# Reworking an antibody Fv against a Spirochaeta SH3b domain protein

The target was an SH3b domain-containing protein from Spirochaeta thermophila. The site was a patch of strands and loops rich in glutamates, mixed with arginines and exposed hydrophobic side chains.

Target sequence: MRGRVFLLACAALILFSGCREDRALPLEVPASPPLSEELRWAVVQDAYARLWDAPPPGGSVVGILRRGDMLEIVEEEGAWCRVVRGTEEGWVGEGHLLRYRIRLQAETASRRLIERF

Starting Fv: VH: DVQLQESGPSLVKPSQTLSLTCSVTGDSVSSSPRSWIRKFPGNRLEYMGYVLNEEHRRYNPSLKSRISITRDTSKNQYYLDLNSVTTEDTATYYCANLNRGYWGQGTLVTVSA VL: DIVLTQSPATLSVTPGNSVSLSCRASQSVGSFLHWYQQKSHESPRLLIKAASRRESGIPSRFSGSGSGTDFTLSINSVETEDFGMYFCQQRLSSVYTFGGGTKLEIK

Co-folded model of the target and the binder:
Amino acid sequence: MRGRVFLLACAALILFSGCREDRALPLEVPASPPLSEELRWAVVQDAYARLWDAPPPGGSVVGILRRGDMLEIVEEEGAWCRVVRGTEEGWVGEGHLLRYRIRLQAETASRRLIERF
Amino acid sequence: DVQLQESGPSLVKPSQTLSLTCSVTGDSVSSSPRSWIRKFPGNRLEYMGYVLNEEHRRYNPSLKSRISITRDTSKNQYYLDLNSVTTEDTATYYCANLNRGYWGQGTLVTVSA
Amino acid sequence: DIVLTQSPATLSVTPGNSVSLSCRASQSVGSFLHWYQQKSHESPRLLIKAASRRESGIPSRFSGSGSGTDFTLSINSVETEDFGMYFCQQRLSSVYTFGGGTKLEIK
């Protein structure tokens, strides 16, 4: 008595989590001087992310980031990135971010995320 | 091959502006926040601030009215300007990329009449 | 500002013995506390990142511990090259601050 096959449903759910674009194809103009190897540009990939003045449990939420928001990464520690946007600054969980080496790549990724959602 | 090198005057008179240059080689000045730190006689370290870009800078509040940190990406340099110095500003000044742990060798600036 | 208080100010030790250096923060910094070594006429060198993560190339005799407000740098079997100044630094706040330092000197 074996009338249940659940593999198809699990496979479909896995496919729907595929909003993970590793990198936008860059139409980049290389920086002068030499390009940095650091991935210090970021775009928020989730519908929202909390911005903290200190990572929990000890910190408080000081802002909300939205899908497609562009950020610069100032530093990172463990699973947390300190980010800036205009006058906003704080810590965000790295899992909310797609990271890029240069600004143009992040701009392209942001536009694509915004258009898709 | 990343190097940071401080340059500028070693002697500044009170009330003048202390101006220092950090020359960066082997890396882009725009790739990371760029910091200035100073060490006073007696070995106390003070973080002065950083520049990330033209829209984002952070300064130690004790220096806020006197300090400016700027950069020139075409020269791959960044700068410290500290206004209205007194003898209490006598220190060794370091430029640094703290994210990567690179420091200049430091330059002693004496403020004296 | 977050004030970091290091103790003792000076620590005299015979090479081969072990020591612990203390850093206490005026408010919690979580694990965002770093340790630097500075020898005479040298620039500071990062030893420990995020309270306990030893930097590449740092000898295993150095270790860090603590979280929140109380942090310790331990040096097992001190070697003659270890003498110098040690500073803690917090990077939770974007206005980073350093402790006053501990001088490690030969007994």

Numbering runs sequentially along each chain, not by an antibody scheme. All structures and binding outcomes here are predictions, with no measured affinities behind them. Each step changed the template, the best design up to that point, and was compared with it.

## Step 1: light-chain L92D

L92, in CDR-L3, packed against target A54, and its backbone hydrogen-bonded to target R82 and W91. With L92D, the binder was predicted to bind much less tightly. No reliable pose emerged. Aspartate probably suited this nonpolar spot poorly, especially near target D53.

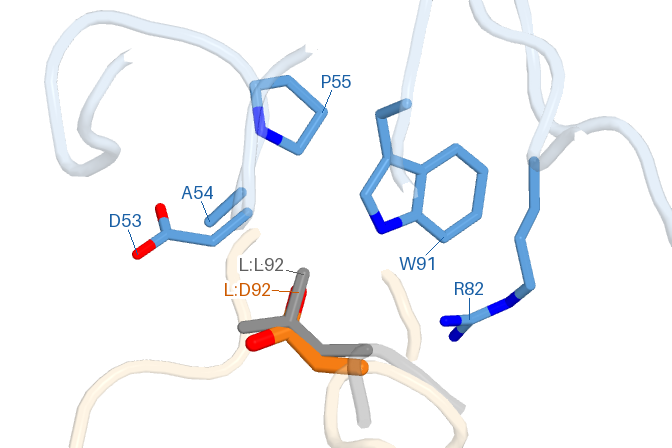
Light-chain L92D overlaid on the template's pose near target A54, R82 and W91, with the old side chain gray, the new one orange and target residues blue. The close-ups each come from a single predicted structure, whose polar contacts are dashed; the discussion ignores those that don't recur across predictions.

## Step 2: heavy-chain S32R + L52T + R100H, light-chain S94L

Heavy-chain S32 and R100 only grazed the target, while L52 lay against target E72. Light-chain S94 touched target R82 and hydrogen-bonded to E89. This form performed worse than the template in the prediction. The pose shifted, T52 hydrogen-bonded to target E72, and L94 kept only packing with E89. The new R32 paired with target E37 but sat near R40, a possible repulsion.

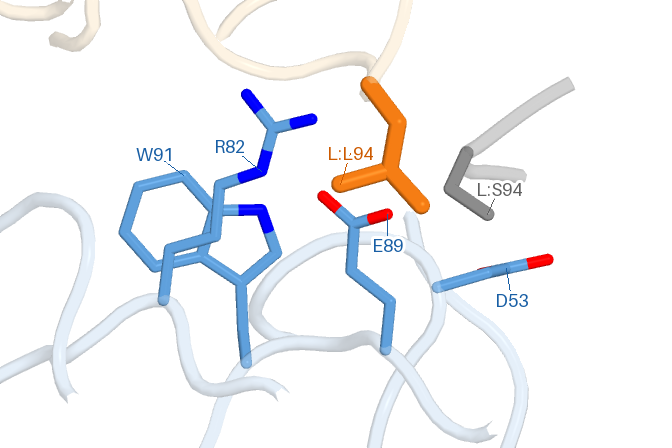
Light-chain S94L beside target R82 and E89.

## Step 3: light-chain S93P

S93 made a backbone hydrogen bond to target R82. For the binder carrying S93P, the modelled association was strongly disfavored. That bond survived, but the pose moved, and light-chain S94 lost its bond to target E89 and Y96 its packing on E75. Proline may have constrained CDR-L3 awkwardly.

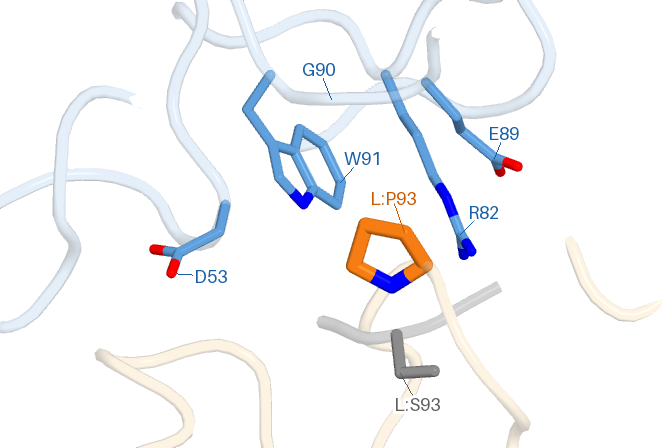
Light-chain S93P near target R82 and E89, with the old binder overlaid on the new pose.

## Step 4: light-chain L92F

The leucine against target A54 became an aromatic residue. The computed verdict was very unfavorable. F92 reached target P55 but lost the backbone bonds to R82 and W91, and light-chain S94 and Y96 lost contacts as in step 3. Hydrophobicity alone was apparently insufficient, and shape mattered too.

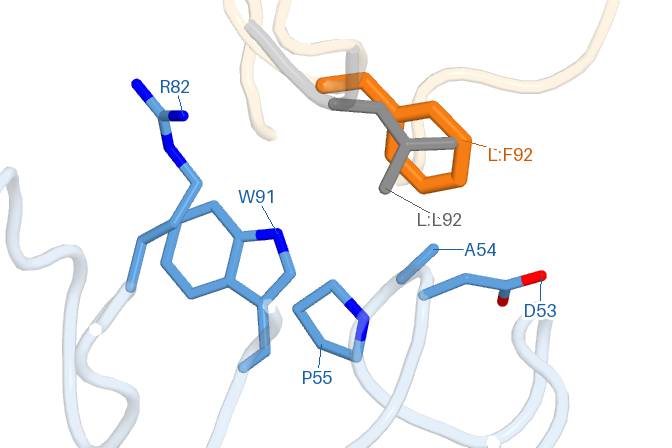
Light-chain L92F among target A54, P55, R82 and W91.

## Step 5: heavy-chain Y50K + N53V + N99E, light-chain K49T

Heavy-chain Y50 rested on target V74, N53 hydrogen-bonded to E72, and N99 bonded to the V74 backbone beside E75. Light-chain K49 skimmed target E77. The predicted outcome was a large loss, with no dependable pose. Placing glutamate by target E75 was one plausible fault among several.

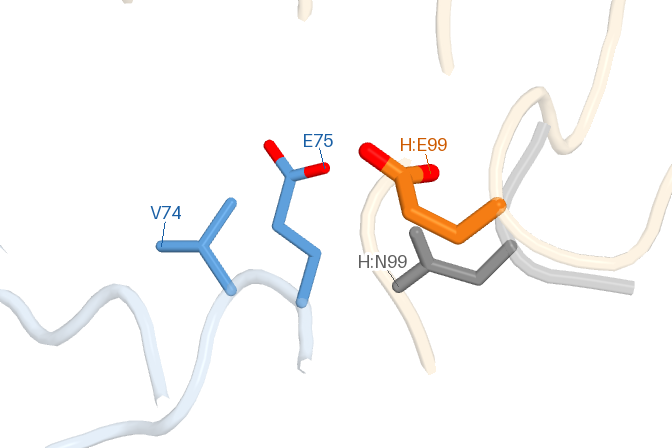
Heavy-chain N99E overlaid on the template's pose at target V74 and E75.

## Step 6: heavy-chain S30A + H56F + N99K, light-chain R53T

Heavy-chain S30 bonded through its backbone to target R40, H56 touched V84 and bonded to the G86 backbone, and N99 held the V74 backbone. Light-chain R53 formed a salt bridge with target E77. The variant was predicted to bind about as tightly, and the template stayed. In a shifted pose, F56 covered target V84, T87 and E89, and K99 paired with E38 and E76, while T53 lost contact. Gains and losses may have cancelled.

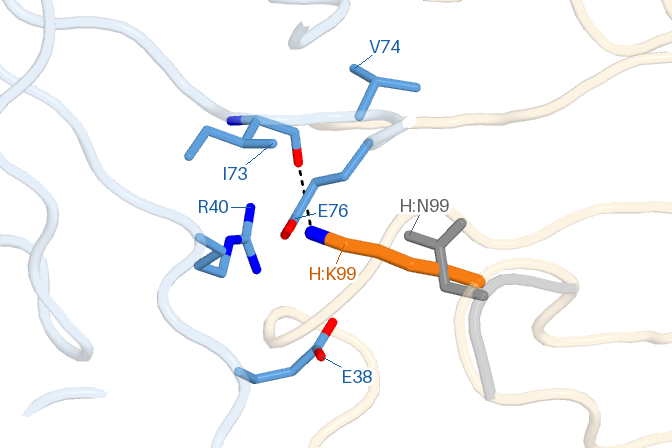
Heavy-chain N99K near target E38, I73 and E76, with the old binder overlaid on the new pose.

## Step 7: light-chain R91H

R91 contributed only a backbone hydrogen bond to target R82. The R91H form performed better in the model and became the template. Histidine kept that bond and added hydrogen bonds to target E75 and E77, perhaps because its shorter side chain placed donors within their reach. Heavy-chain R100 also gained a salt bridge to target E37.

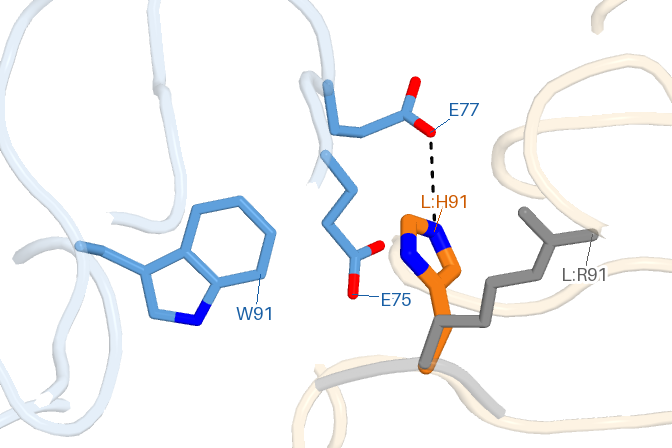
Light-chain R91H beside target E75, E77 and W91.

## Step 8: heavy-chain Y50W + R58S, light-chain H91R + S94E

Heavy-chain Y50 lay on target V74, and light-chain H91 engaged E75 and E77. Heavy-chain R58 and light-chain S94 both held target E89. Predicted association was heavily disfavored, and no trustworthy pose formed. Removing a positive partner of target E89 while adding a negative neighbor was a likely contributor.

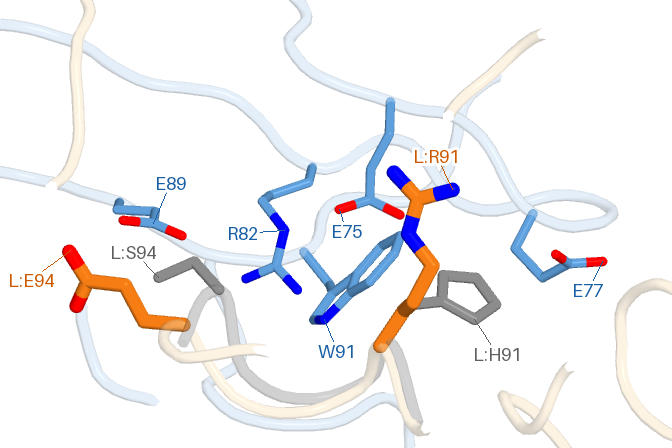
Light-chain H91R + S94E overlaid on the template's pose near target E75, E77 and E89.

## Step 9: light-chain L92F

With light-chain H91 now alongside, L92 still touched target A54 and bonded to R82 and W91. The modelled verdict on L92F was sharply unfavorable. The bond to target W91 survived this time, but that to R82 went, along with the same light-chain S94 and Y96 contacts. The ring again seemed to unsettle the loop.

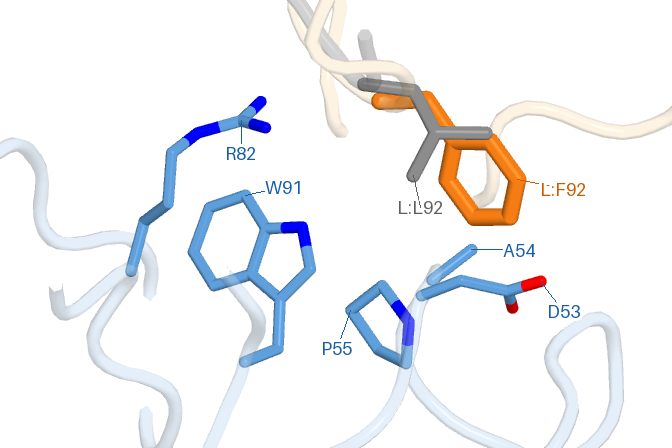
Light-chain L92F near target A54, P55, R82 and W91.

## Step 10: heavy-chain P33G + E55Q + N99T, light-chain L92V

Heavy-chain P33 and N99 contacted target V74, and E55 paired with R103. Light-chain L92 sat against target A54. The computed outcome was a steep loss, without a credible pose. Glycine and valine both offered less packing surface, though no change was isolated.

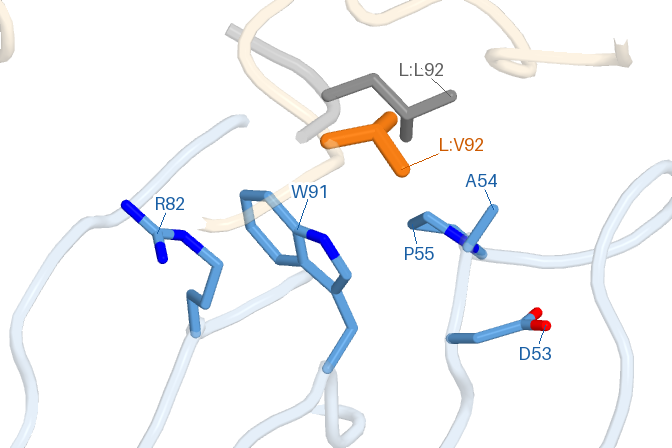
Light-chain L92V near target A54, P55 and W91.

## Step 11: heavy-chain P33L + R100N, light-chain F32P + L92D

Heavy-chain P33 touched target V74, and R100 paired with E37. Light-chain F32 packed on target P55, E77 and W91, and L92 on A54. The binder was predicted to bind far less tightly, and its placement was uncertain. L92D had been very costly alone, and losing the F32 ring probably compounded it.

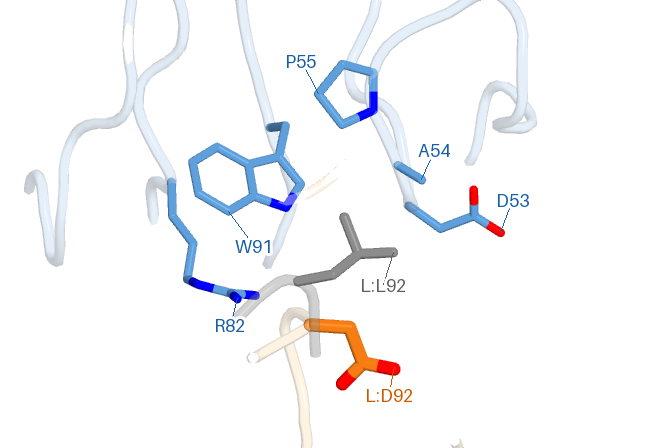
Light-chain L92D overlaid on the template's pose near target D53 and A54.

## Step 12: heavy-chain P33V + L52Q, light-chain S94L + Y96F

Heavy-chain P33 and L52 packed on target V74 and E72, respectively. Light-chain S94 and Y96 hydrogen-bonded to target E89 and E75. This form performed far worse in the prediction, with no convincing pose. Both light-chain changes removed hydroxyls serving target glutamates, which may have contributed.

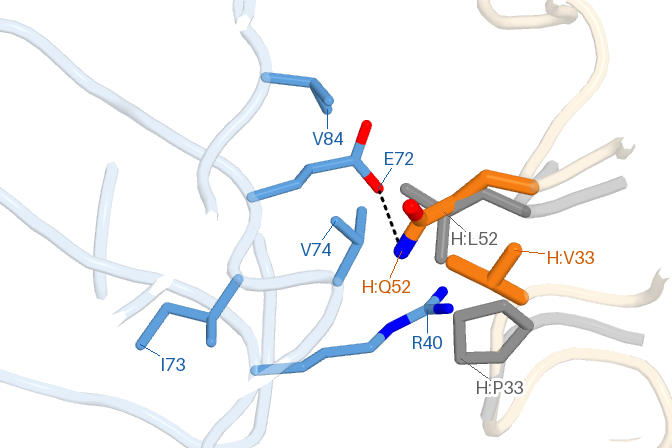
Heavy-chain L52Q + P33V near target E72, V74 and V84.

## Step 13: heavy-chain E55I + R100Y, light-chain F32Y + S94A

Heavy-chain E55 and R100 formed salt bridges with target R103 and E37. Light-chain F32 lay on target P55 and W91, and S94 bonded to E89. Modelled association was strongly disfavored, and the pose was unreliable. Neither salt bridge was chemically possible any longer, so the modest F32Y change could not be singled out.

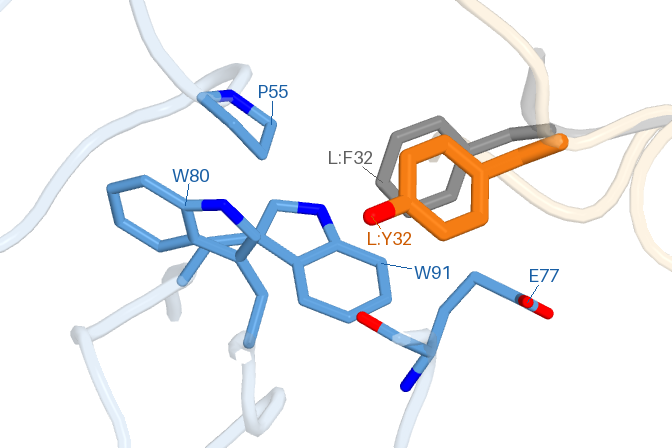
Light-chain F32Y overlaid on the template's pose near target P55, E77 and W91.

## Step 14: heavy-chain S31N + P33R, light-chain A50V + S94P

Heavy-chain S31 bonded through its backbone to target R40, and P33 touched V74. Light-chain A50 packed on target E77, and S94 engaged R82 and E89. The predicted verdict was very unfavorable, with no settled pose. A long cation near target V74 and R40, or proline in CDR-L3, could have been responsible.

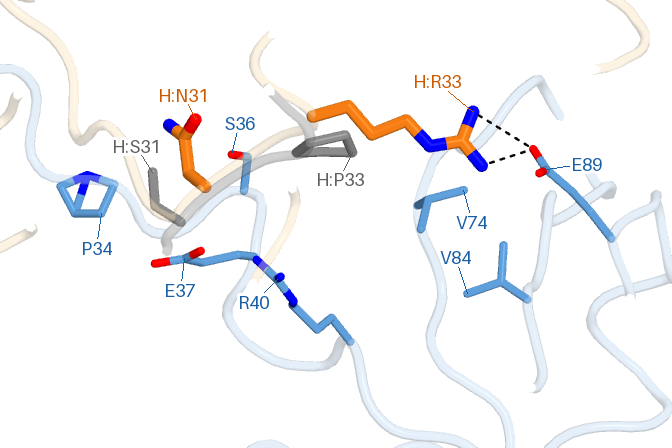
Heavy-chain S31N + P33R near target S36, R40 and V74.

## Step 15: heavy-chain L52Y

L52, in CDR-H2, packed against target E72. The computed outcome was a loss. Tyrosine hydrogen-bonded to target E72 and reached V74 and V84, but heavy-chain Y50 lost V74 and N53 lost its bond to E72. The ring seemed to take over its neighbors' contacts rather than add to them.

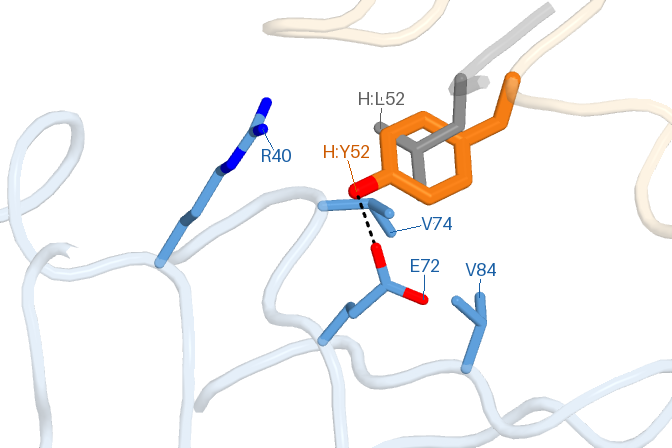
Heavy-chain L52Y among target E72, V74 and V84.

## Step 16: heavy-chain S30A + H56F, light-chain G30M + H91R

Neither heavy-chain S30 nor light-chain G30 made steady contact. Heavy-chain H56 touched target V84, and light-chain H91 bonded to E75, E77 and R82. With these changes, the binder was predicted to bind more tightly and became the template.

A30 stayed clear, while F56 spread over target V84, T87 and E89, and M30 reached P55. Heavy-chain L52 gained packing on target V74 and V84. The restored light-chain R91 kept only its backbone bond, and heavy-chain R100 and light-chain S94 lost their polar links to target E37 and E89. Broader packing probably outweighed these losses, although no single change could be credited.

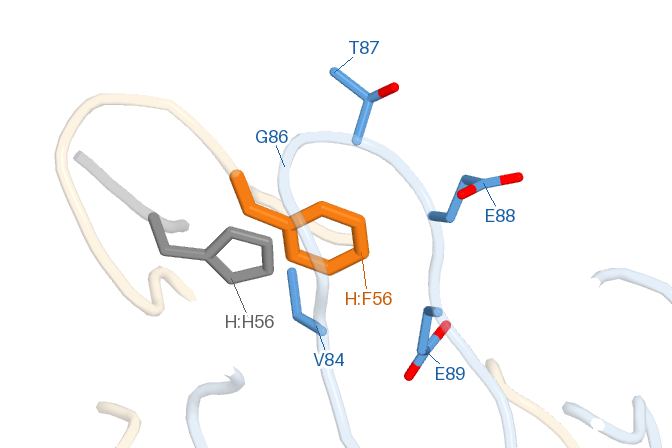
Heavy-chain H56F beside target V84, T87 and E89.

## Step 17: heavy-chain S32L + P33L + F56D + R100Y

S32 was peripheral, P33 packed on target R40 and V74, F56 covered V84, T87 and E89, and R100 touched E38. This form performed much worse in the model and gave no reliable pose. D56 would have traded ring packing for negative charge beside target E89, a likely liability.

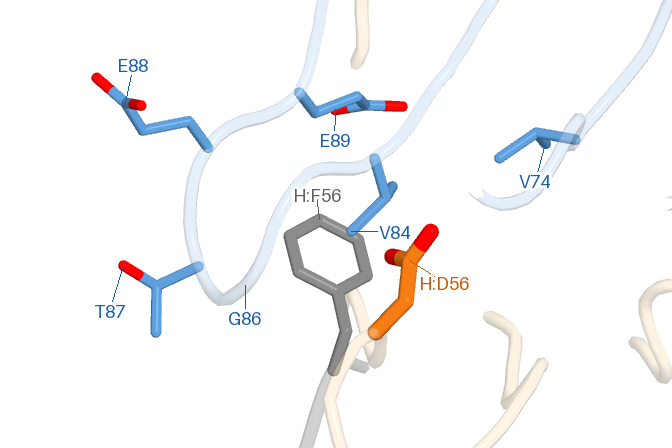
Heavy-chain F56D overlaid on the template's pose near target V84, T87 and E89.

## Step 18: heavy-chain S32P + F56K, light-chain L92F + S93G

Heavy-chain S32 made little contact, while F56 lay over target V84, T87 and E89. Light-chain L92 packed on target A54 and P55, and its backbone and that of S93 held R82. Predicted association was heavily disfavored, and the pose was uncertain. L92F had already been costly alone, so little could be concluded about the other changes.

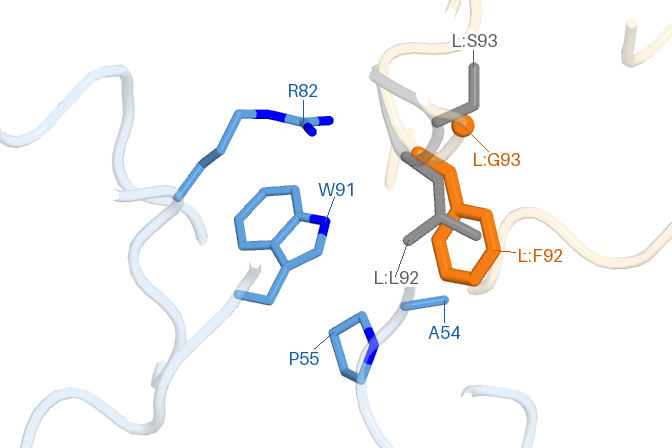
Light-chain L92F + S93G overlaid on the template's pose near target A54, P55, R82 and W91.

## The resulting design

The best design came from step 16 and differed from the start by heavy-chain S30A + H56F and light-chain G30M. Its modelled interface was confident, and it was predicted to bind far better than the starting Fv.

Final Fv: VH: DVQLQESGPSLVKPSQTLSLTCSVTGDSVASSPRSWIRKFPGNRLEYMGYVLNEEFRRYNPSLKSRISITRDTSKNQYYLDLNSVTTEDTATYYCANLNRGYWGQGTLVTVSA VL: DIVLTQSPATLSVTPGNSVSLSCRASQSVMSFLHWYQQKSHESPRLLIKAASRRESGIPSRFSGSGSGTDFTLSINSVETEDFGMYFCQQRLSSVYTFGGGTKLEIK

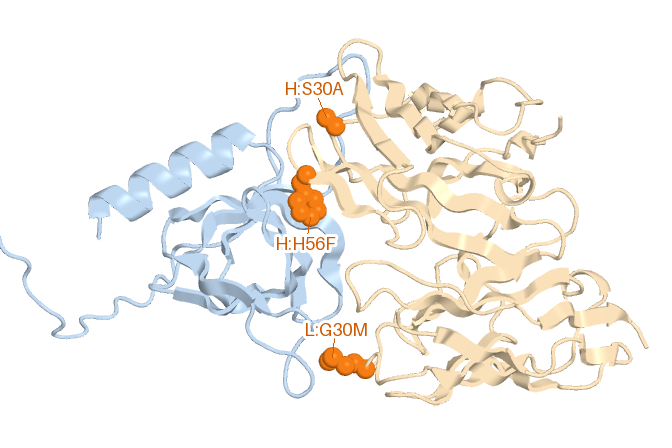
The final complex, with the target pale blue, the binder pale orange and side chains differing from the start as orange spheres.

## What this target wants

The predictions favored a CDR-L3 with light-chain L92 and S93 intact, their backbones holding target R82 and the leucine fitted against A54 and P55. Light-chain F32 and M30 added hydrophobic cover around target P55. At light-chain 91, histidine beat arginine when changed alone, although the best design carried arginine.

On the heavy-chain side, they favored nonpolar or aromatic packing from P33, Y50, L52 and F56 across target V74 and V84. Target glutamates took donors or cations: heavy-chain N53 for E72 and R58 for E89, and light-chain Y96 for E75 and R53 for E77.

The clearest changes to avoid were aspartate or phenylalanine at light-chain 92, proline at light-chain 93 and tyrosine at heavy-chain 52. New acidic residues near the target's glutamates and replacements of heavy-chain P33 also fared badly in the predictions, but only in combinations, so those warnings were less certain.